# Substitutions in a helical minibinder against a DUF1877 protein

The starting design was a 79-residue minibinder with two helices, the second lying against a loop-rich surface of its target, a DUF1877 domain-containing protein. All structures and binding effects here are computed estimates that only experiments could confirm.

Target sequence: MSMIGNLLRVTKSELEEYLKDSSLLEDKIYDDETENENLVDIDKSWDGIIFLLTGQSLATAEHDLVRVLFSGQLIDEEQDLGYGPAHYLTPEQVAELNSEISTITIADLKQKFNPEKMTELEVYPTIWDEGDDAFDYVADGFSTLQNVFADATKNGEAIITFLN

Starting design: QAYARIIRMLTAEIEVLAAELAEVRERRRRIQRRAERGEGTEEDEEEDAEDLALQEALEDQIAYLQLLVFLNRMALARQ

Folding the sequences together gives this model.
Amino acid sequence: MSMIGNLLRVTKSELEEYLKDSSLLEDKIYDDETENENLVDIDKSWDGIIFLLTGQSLATAEHDLVRVLFSGQLIDEEQDLGYGPAHYLTPEQVAELNSEISTITIADLKQKFNPEKMTELEVYPTIWDEGDDAFDYVADGFSTLQNVFADATKNGEAIITFLN
Amino acid sequence: QAYARIIRMLTAEIEVLAAELAEVRERRRRIQRRAERGEGTEEDEEEDAEDLALQEALEDQIAYLQLLVFLNRMALARQ
Repeated sequence: MSMIGNLLRVTKSELEEYLKDSSLLEDKIYDDETENENLVDIDKSWDGIIFLLTGQSLATAEHDLVRVLFSGQLIDEEQDLGYGPAHYLTPEQVAELNSEISTITIADLKQKFNPEKMTELEVYPTIWDEGDDAFDYVADGFSTLQNVFADATKNGEAIITFLN
Repeated sequence: QAYARIIRMLTAEIEVLAAELAEVRERRRRIQRRAERGEGTEEDEEEDAEDLALQEALEDQIAYLQLLVFLNRMALARQ
């Protein structure tokens, strides 16, 4: 019983194919073949990352950086990959967001870390009383996300995000 | 508006689940305090295992409902 955040780098052509036929995306994600190096998970850190970037819970967030994981642009609103449909970012949107997050440091995130508020807002998962260990967990997830955006930007790729 | 109504319904459900979660967390805290006093029992351990599973399910449900609120807010803003 876990909600796992995932980022999948895809070419623009692949994105267009998935928009036409979302079953191809499901096949790509759940294919047991090994080579899925473009699919990266950030475990349960997705909600904590959103809070550290925006200062808000996902339910109330109006900050542009929510788009790094939840763009609101859905591949297929009727597809359920575990916890709802996948979101996508075009290559141009990926590059834009990368320029916004590429300079964010661990120290910047630490200034936003607020265990009391994150607990009060029910930021998932509710581990925030673990202090520095909880922060390190979320910061590691953010570093992974940051690398995915940097790689996708270099390659002119789109990103698809989902929870399972 | 349909999206606004959905958002209100989801928010109300989150509040109900949050209240249930608070009760589960309080039960777990009581068991932990008994264990700290040397008064823990096998029945306490079984109850706590069930409460942990319930706590995790409630936390997952709340997180998913918060995501749905976000998606409906995005849809409302795009009208």

Along the second helix, Ala63, Tyr64, Leu67 and Phe70 met a largely hydrophobic patch that included target Met3, Trp46, Leu58, Phe70 and Tyr83. Binder Asp60 and Arg73 made polar contacts on either side, while Arg25 reached from the first helix to form a salt bridge with target Glu122.

Each trial was compared with the incumbent, the best design up to that point. Substitutions always refer to the binder.

## Trial 1: p.Asp60Glu

The p.Asp60Glu substitution was predicted to be advantageous and was carried forward. Aspartate had rested against target Met1 and Tyr124, hydrogen-bonding to the latter. Glutamate kept both neighbours, added target Met3 and bonded to the backbone of target Ser2 instead. The extra methylene probably gave the same charge a more useful reach.

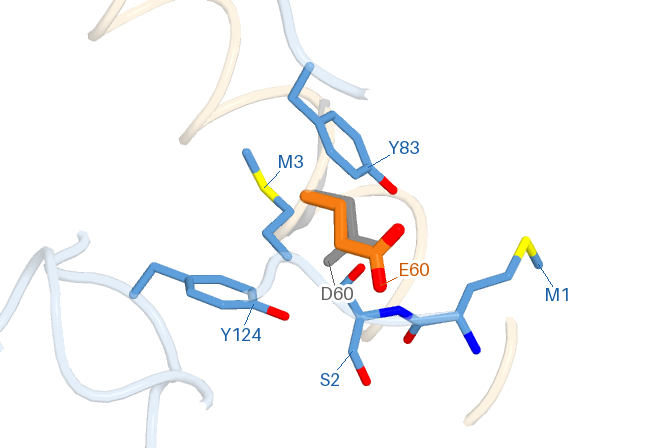
Position 60 in p.Asp60Glu, with the old side chain gray, the new one orange, and target residues including Ser2, Met3 and Tyr124 blue. These views use one predicted model apiece and draw its polar contacts as dashes; the description keeps to bonds found in a majority of the models.

## Trial 2: p.Tyr64Ile

Predicted to be tolerated, p.Tyr64Ile ranked about level with the incumbent, which stayed. Isoleucine retained tyrosine's contact with target Tyr83 but lost target Met3. Gains and losses elsewhere may have balanced out, and the aromatic ring appeared dispensable.

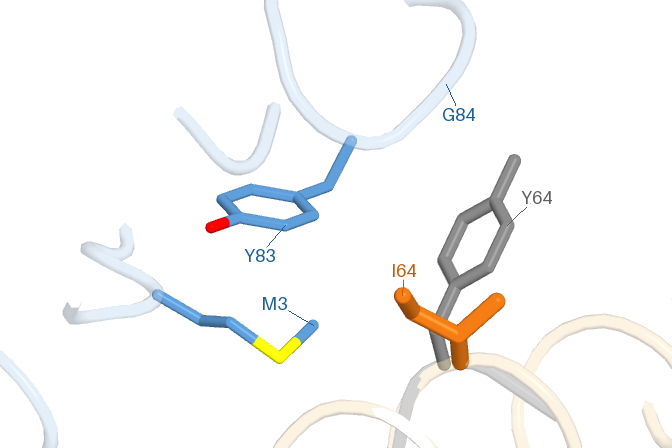
The p.Tyr64Ile substitution beside target Met3, Tyr83 and Gly84.

## Trial 3: p.Arg73Phe

The p.Arg73Phe substitution was predicted to be severely damaging. Late in the second helix, arginine had hydrogen-bonded to the backbone of target Ala59, Thr60 and Ala61 and paired with target Glu62. Phenylalanine made no lasting contact. This loop apparently suits a long hydrogen-bond donor, a role a phenyl ring cannot fill.

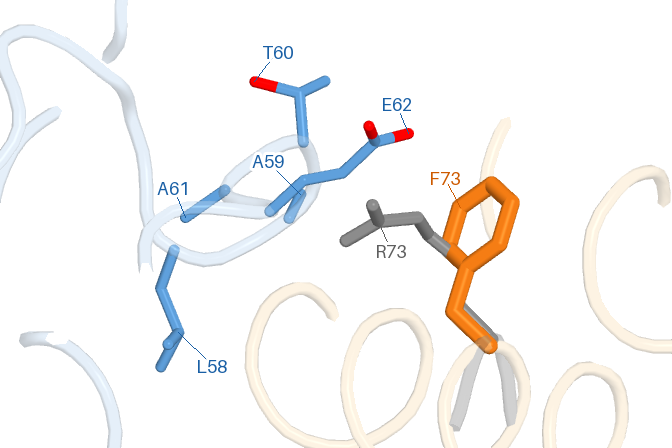
The p.Arg73Phe substitution and the target loop from Leu58 to Glu62.

## Trial 4: p.Glu59Pro + p.Ile62Ala + p.Tyr64Trp + p.Arg73Gly

Together, these substitutions were predicted to be highly damaging, and the binder could not be placed reliably. Glycine removed the loop-binding Arg73 side chain, and alanine shortened a residue that had touched target Glu122. Proline may also have distorted the second helix, though the individual effects were not separable.

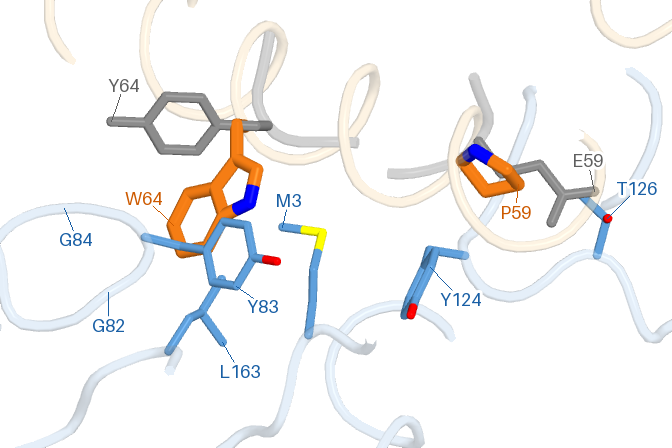
The p.Tyr64Trp and p.Glu59Pro substitutions, overlaid on the incumbent's pose near target Met3, Tyr83 and Thr126.

## Trial 5: p.Arg25Tyr + p.Gln66Leu + p.Phe70Trp + p.Arg73Gln

Severe damage was predicted for this combination, which yielded no dependable binding geometry. It removed the charges that had paired with target Glu122 and Glu62, along with the amide bonded to the backbone of target Leu121. Any of these losses, or tryptophan's bulk, could have contributed.

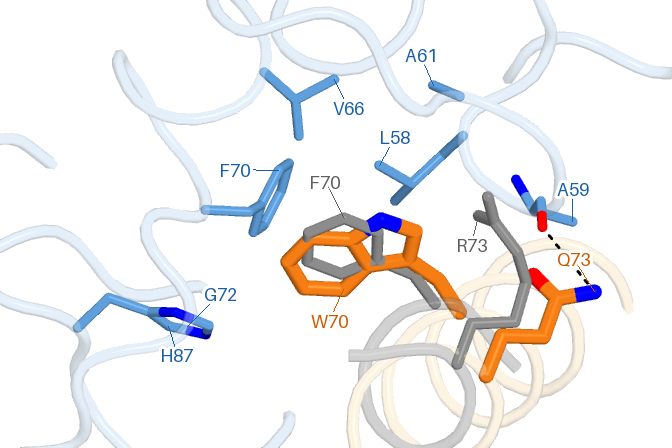
The p.Phe70Trp and p.Arg73Gln substitutions with target Leu58, Ala59, Val66 and Phe70.

## Trial 6: p.Glu59Ser

With p.Glu59Ser, the predicted effect was advantageous, and the variant became the incumbent. Glutamate had hydrogen-bonded to target Thr126, whereas serine only grazed that loop. Binder Gln55, a helical turn away, now bonded to the threonine, and binder Ala18 met target Glu122. The smaller side chain may have let its neighbours settle, although binder Arg25 lost its own bond to the threonine and binder Met74 also lost contacts.

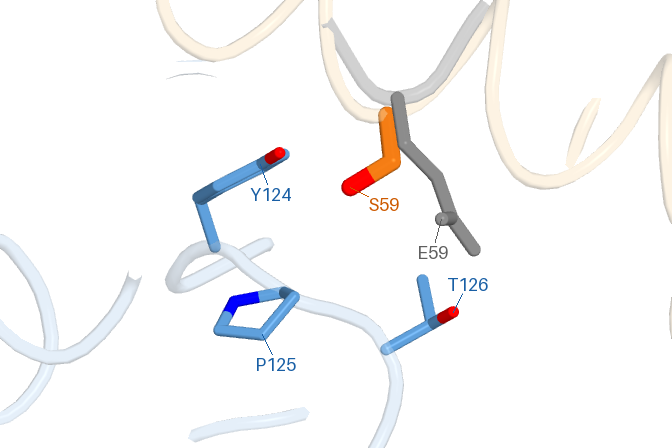
The p.Glu59Ser substitution next to target Tyr124, Pro125 and Thr126.

## Trial 7: p.Ala63Asp + p.Tyr64His + p.Phe70Asn + p.Leu71Tyr

This set was predicted to be strongly damaging and left the binder's position uncertain. Binder Ala63 had nestled among target Met3, Trp46 and Tyr124, and binder Phe70 against target Leu58, Val66 and Phe70. Burying a carboxylate or an amide in such surroundings was plausibly costly, since both give up favorable interactions with water.

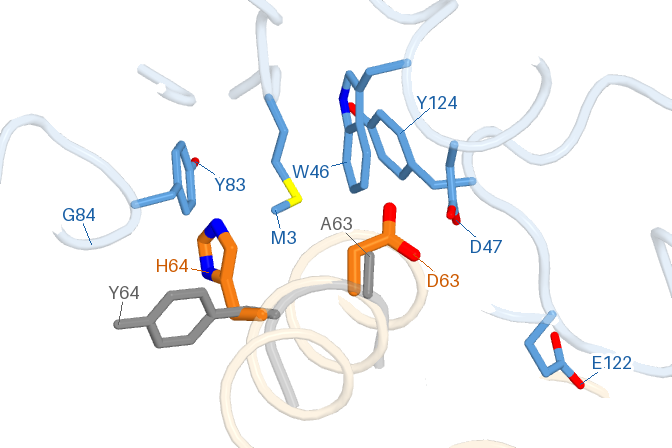
The p.Tyr64His and p.Ala63Asp substitutions, overlaid on the incumbent's pose near target Met3, Trp46, Tyr83 and Tyr124.

## Trial 8: p.Ser59Ile + p.Ile62Val + p.Ala63Ile + p.Arg73Phe

These changes were predicted to be very damaging, with no trustworthy model of the complex. They included p.Arg73Phe, which had fared badly alone and might have sufficed. Branched isoleucine could also have crowded the site that binder Ala63 had occupied.

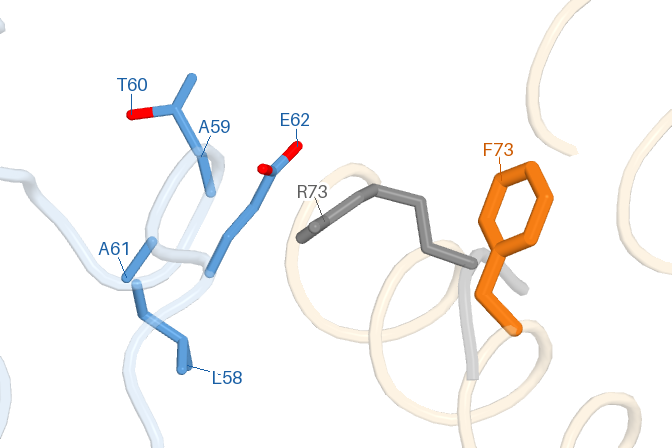
The p.Arg73Phe substitution alongside target Ala59, Thr60, Ala61 and Glu62.

## Trial 9: p.Gln1Ser + p.Ala2Ile + p.Leu21Ala + p.Gln55Tyr

The combination was predicted to be advantageous, and all four substitutions entered the incumbent. Before and after, binder positions 1 and 2 had no persistent target contact, and position 21 only brushed target Glu122. Binder Tyr55 lay against target Thr126 without glutamine's hydrogen bond. Its ring may offer a broader packing surface, but the contacts do not clearly explain the gain.

In this model, binder Glu60 hydrogen-bonded to target Tyr83, and binder Arg73 held the target loop's backbone without its earlier salt bridge.

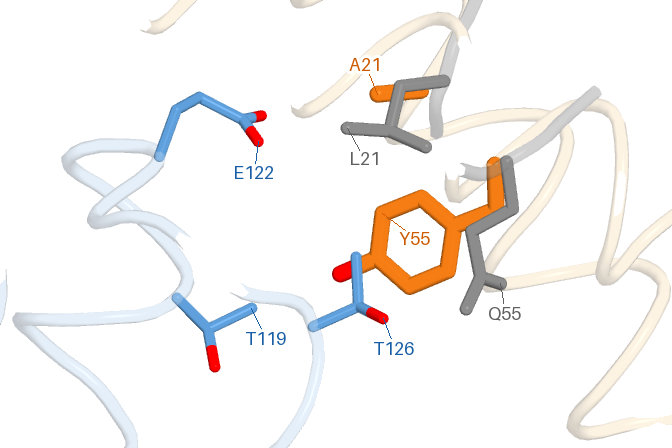
The p.Gln55Tyr and p.Leu21Ala substitutions with target Thr119, Glu122 and Thr126.

## Trial 10: p.Tyr64Ala + p.Val69Tyr + p.Leu71Tyr + p.Arg73Leu

A heavily damaging effect was predicted here, and no convincing placement emerged. Leucine could not reproduce arginine's bonds to the backbone of target Ala59 and Ala61. Trimming binder Tyr64, which had touched target Met3 and Tyr83, and adding bulky rings nearby may have compounded that loss.

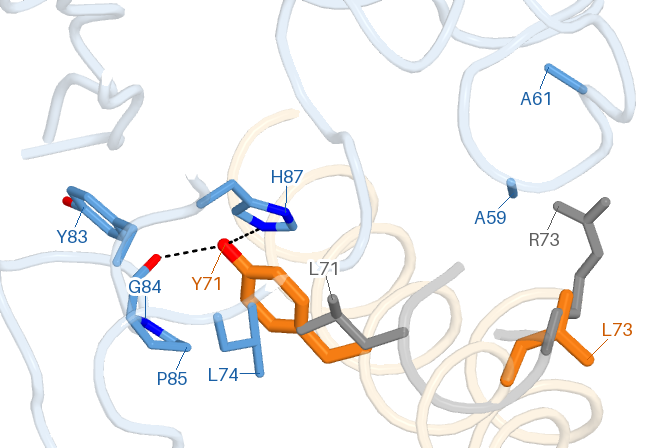
The p.Leu71Tyr and p.Arg73Leu substitutions near target Ala59, Ala61, Leu74 and His87.

## Trial 11: p.Arg25Met + p.Glu60Lys + p.Ala63Leu + p.Tyr64Leu

This variant was predicted to be severely damaging, its binding mode unresolved even with binder Arg73 intact. Methionine could not form a salt bridge with target Glu122, lysine reversed the charge beside target Tyr83, and leucine may have overfilled the space by target Trp46. None can be singled out.

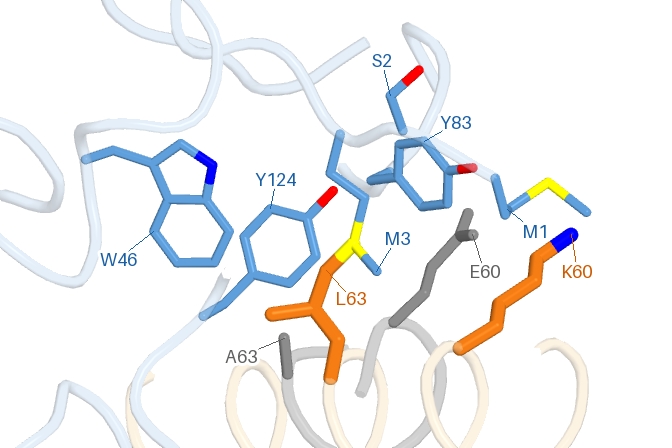
The p.Glu60Lys and p.Ala63Leu substitutions among target Met3, Trp46, Tyr83 and Tyr124.

## Trial 12: p.Ala18Arg

On the first helix, p.Ala18Arg was predicted to be damaging. Alanine had sat against target Glu122, while arginine leaned on target Leu121 and bonded to its backbone. Binder Gln66 gained hydrogen bonds, and binder Glu60 switched from target Tyr83 to target Ser2. Accommodating the long side chain perhaps cost more than the new bonds returned.

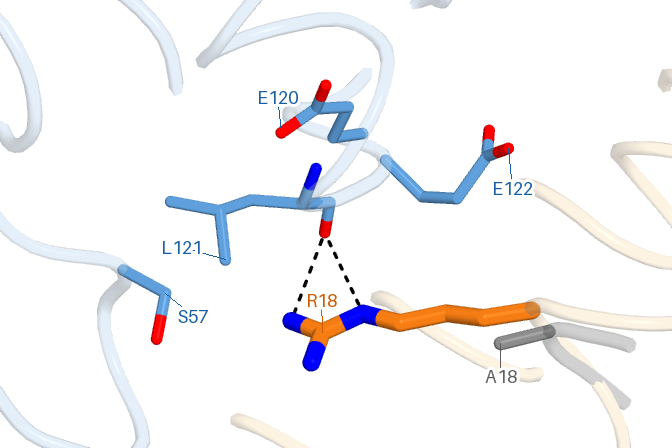
The p.Ala18Arg substitution with target Ser57, Glu120, Leu121 and Glu122.

## Trial 13: p.Ser59Thr + p.Tyr64Ser + p.Arg73Ile + p.Arg78Asn

Predicted to be highly damaging, these substitutions gave no reliable docked arrangement. Binder Arg73 had bonded to the backbone of target Ala59 and Ala61, and binder Arg78 to that of target Gly72. Isoleucine's side chain has no donor and asparagine's is much shorter, so this end of the helix may have lost its hold.

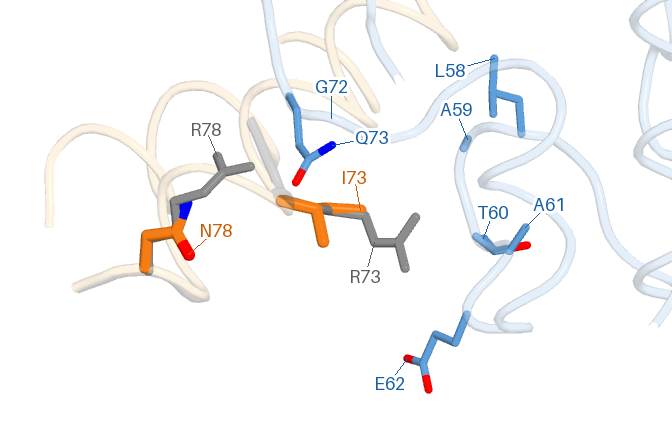
The p.Arg73Ile and p.Arg78Asn substitutions, overlaid on the incumbent's pose near target Ala59, Ala61 and Gly72.

## Trial 14: p.Gln66Leu + p.Leu67Met + p.Arg73Tyr + p.Arg78Tyr

The prediction for this group was strongly damaging, with the binder's orientation in doubt. It replaced the same arginines, removed the amide that bonded to target Leu121, and altered a leucine seated on target Leu58 and Phe70. Lost hydrogen bonds to the target backbone are one plausible cause.

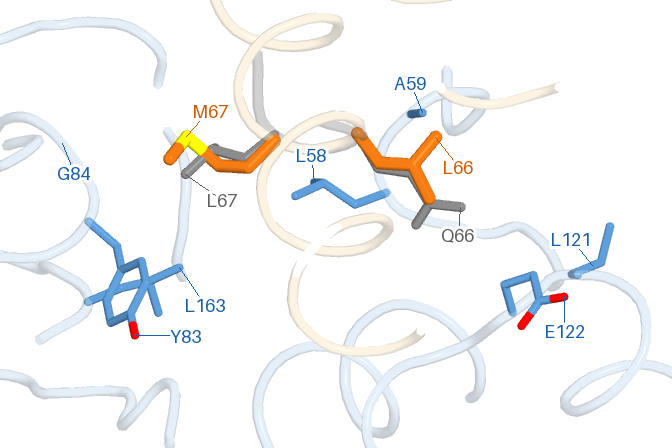
The p.Leu67Met and p.Gln66Leu substitutions beside target Leu58, Ala59 and Leu121.

## Trial 15: p.Ala18Tyr

The p.Ala18Tyr substitution was predicted to be damaging. Tyrosine kept alanine's contact with target Glu122 and added packing and a backbone hydrogen bond at target Leu121, while binder Tyr55 and Gln66 gained bonds too. These contacts do not explain the decline, though the arginine result likewise suggests that large residues fit poorly here.

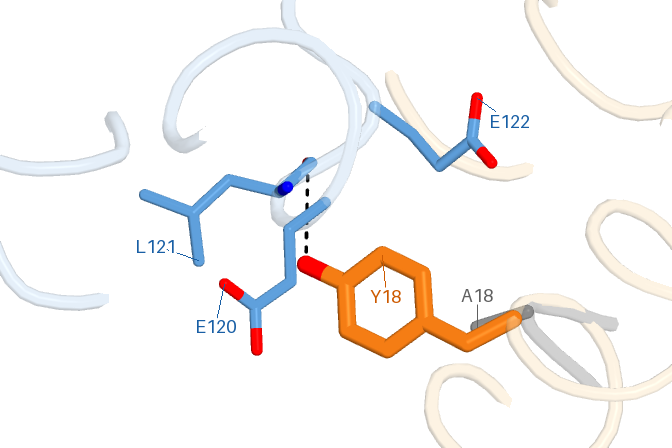
The p.Ala18Tyr substitution next to target Glu120, Leu121 and Glu122.

## Trial 16: p.Ala18Thr + p.Ile62Asn + p.Gln66Arg + p.Phe70Val

Taken together, these substitutions were predicted to be very damaging. Binder Thr18 and Asn62 still touched target Glu122, and binder Arg66 formed a salt bridge with target Asp47. Valine, however, reached only target Leu58, losing target Val66 and Phe70. Reduced hydrophobic packing may have outweighed the new charge pair, although that change was never tested alone.

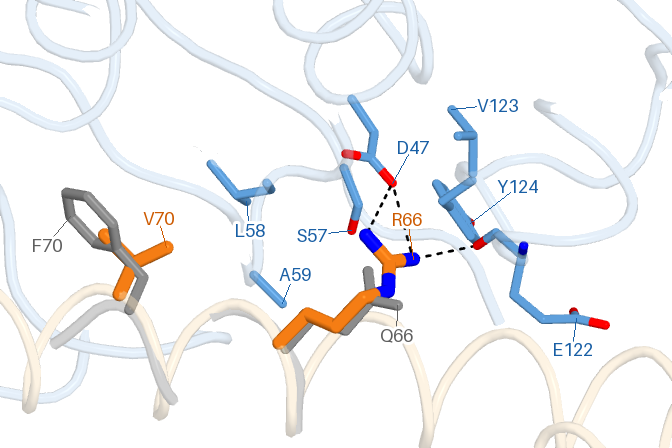
The p.Gln66Arg and p.Phe70Val substitutions with target Asp47, Leu58, Ala59 and Glu122.

## The resulting design

The best design came from trial 9 and carried p.Gln1Ser + p.Ala2Ile + p.Leu21Ala + p.Gln55Tyr + p.Glu59Ser + p.Asp60Glu. It ranked far above the start in the predictions, with a confidently modelled interface.

Final sequence: SIYARIIRMLTAEIEVLAAEAAEVRERRRRIQRRAERGEGTEEDEEEDAEDLALYEALSEQIAYLQLLVFLNRMALARQ

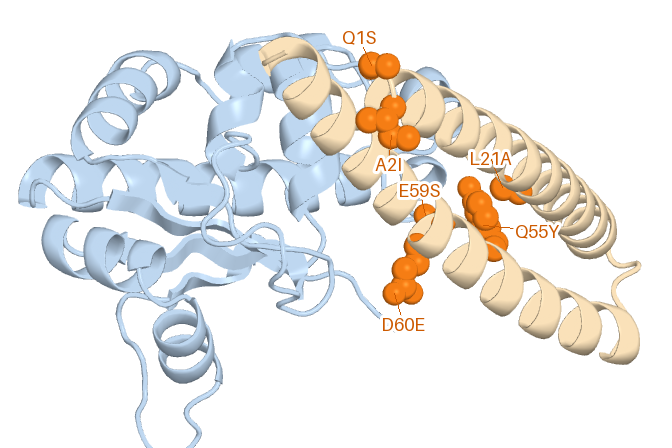
The whole final complex, with the target pale blue, the binder pale orange and side chains that differ from the start as orange spheres.

## What this target wants from a binder

The predictions favor a helix with a hydrophobic centre: small Ala63 against target Met3, Trp46 and Tyr124, and larger Leu67 and Phe70 against the patch around target Leu58. Around it they favor side chains that hydrogen-bond to the target's backbone. Binder Arg73 has the most direct support, while Gln66 and Arg78, like the central residues and the salt-bridging Arg25, were changed only in groups.

Elsewhere on the binder, the models prefer glutamate to aspartate at 60, serine to glutamate at 59, and alanine to arginine or tyrosine at 18. They accept tyrosine at 55 and either tyrosine or isoleucine at 64. They argue against replacing Arg73 and, more tentatively, against bulk or charge at 63 and small or polar residues at 70. Added contacts alone did not guarantee better predicted binding.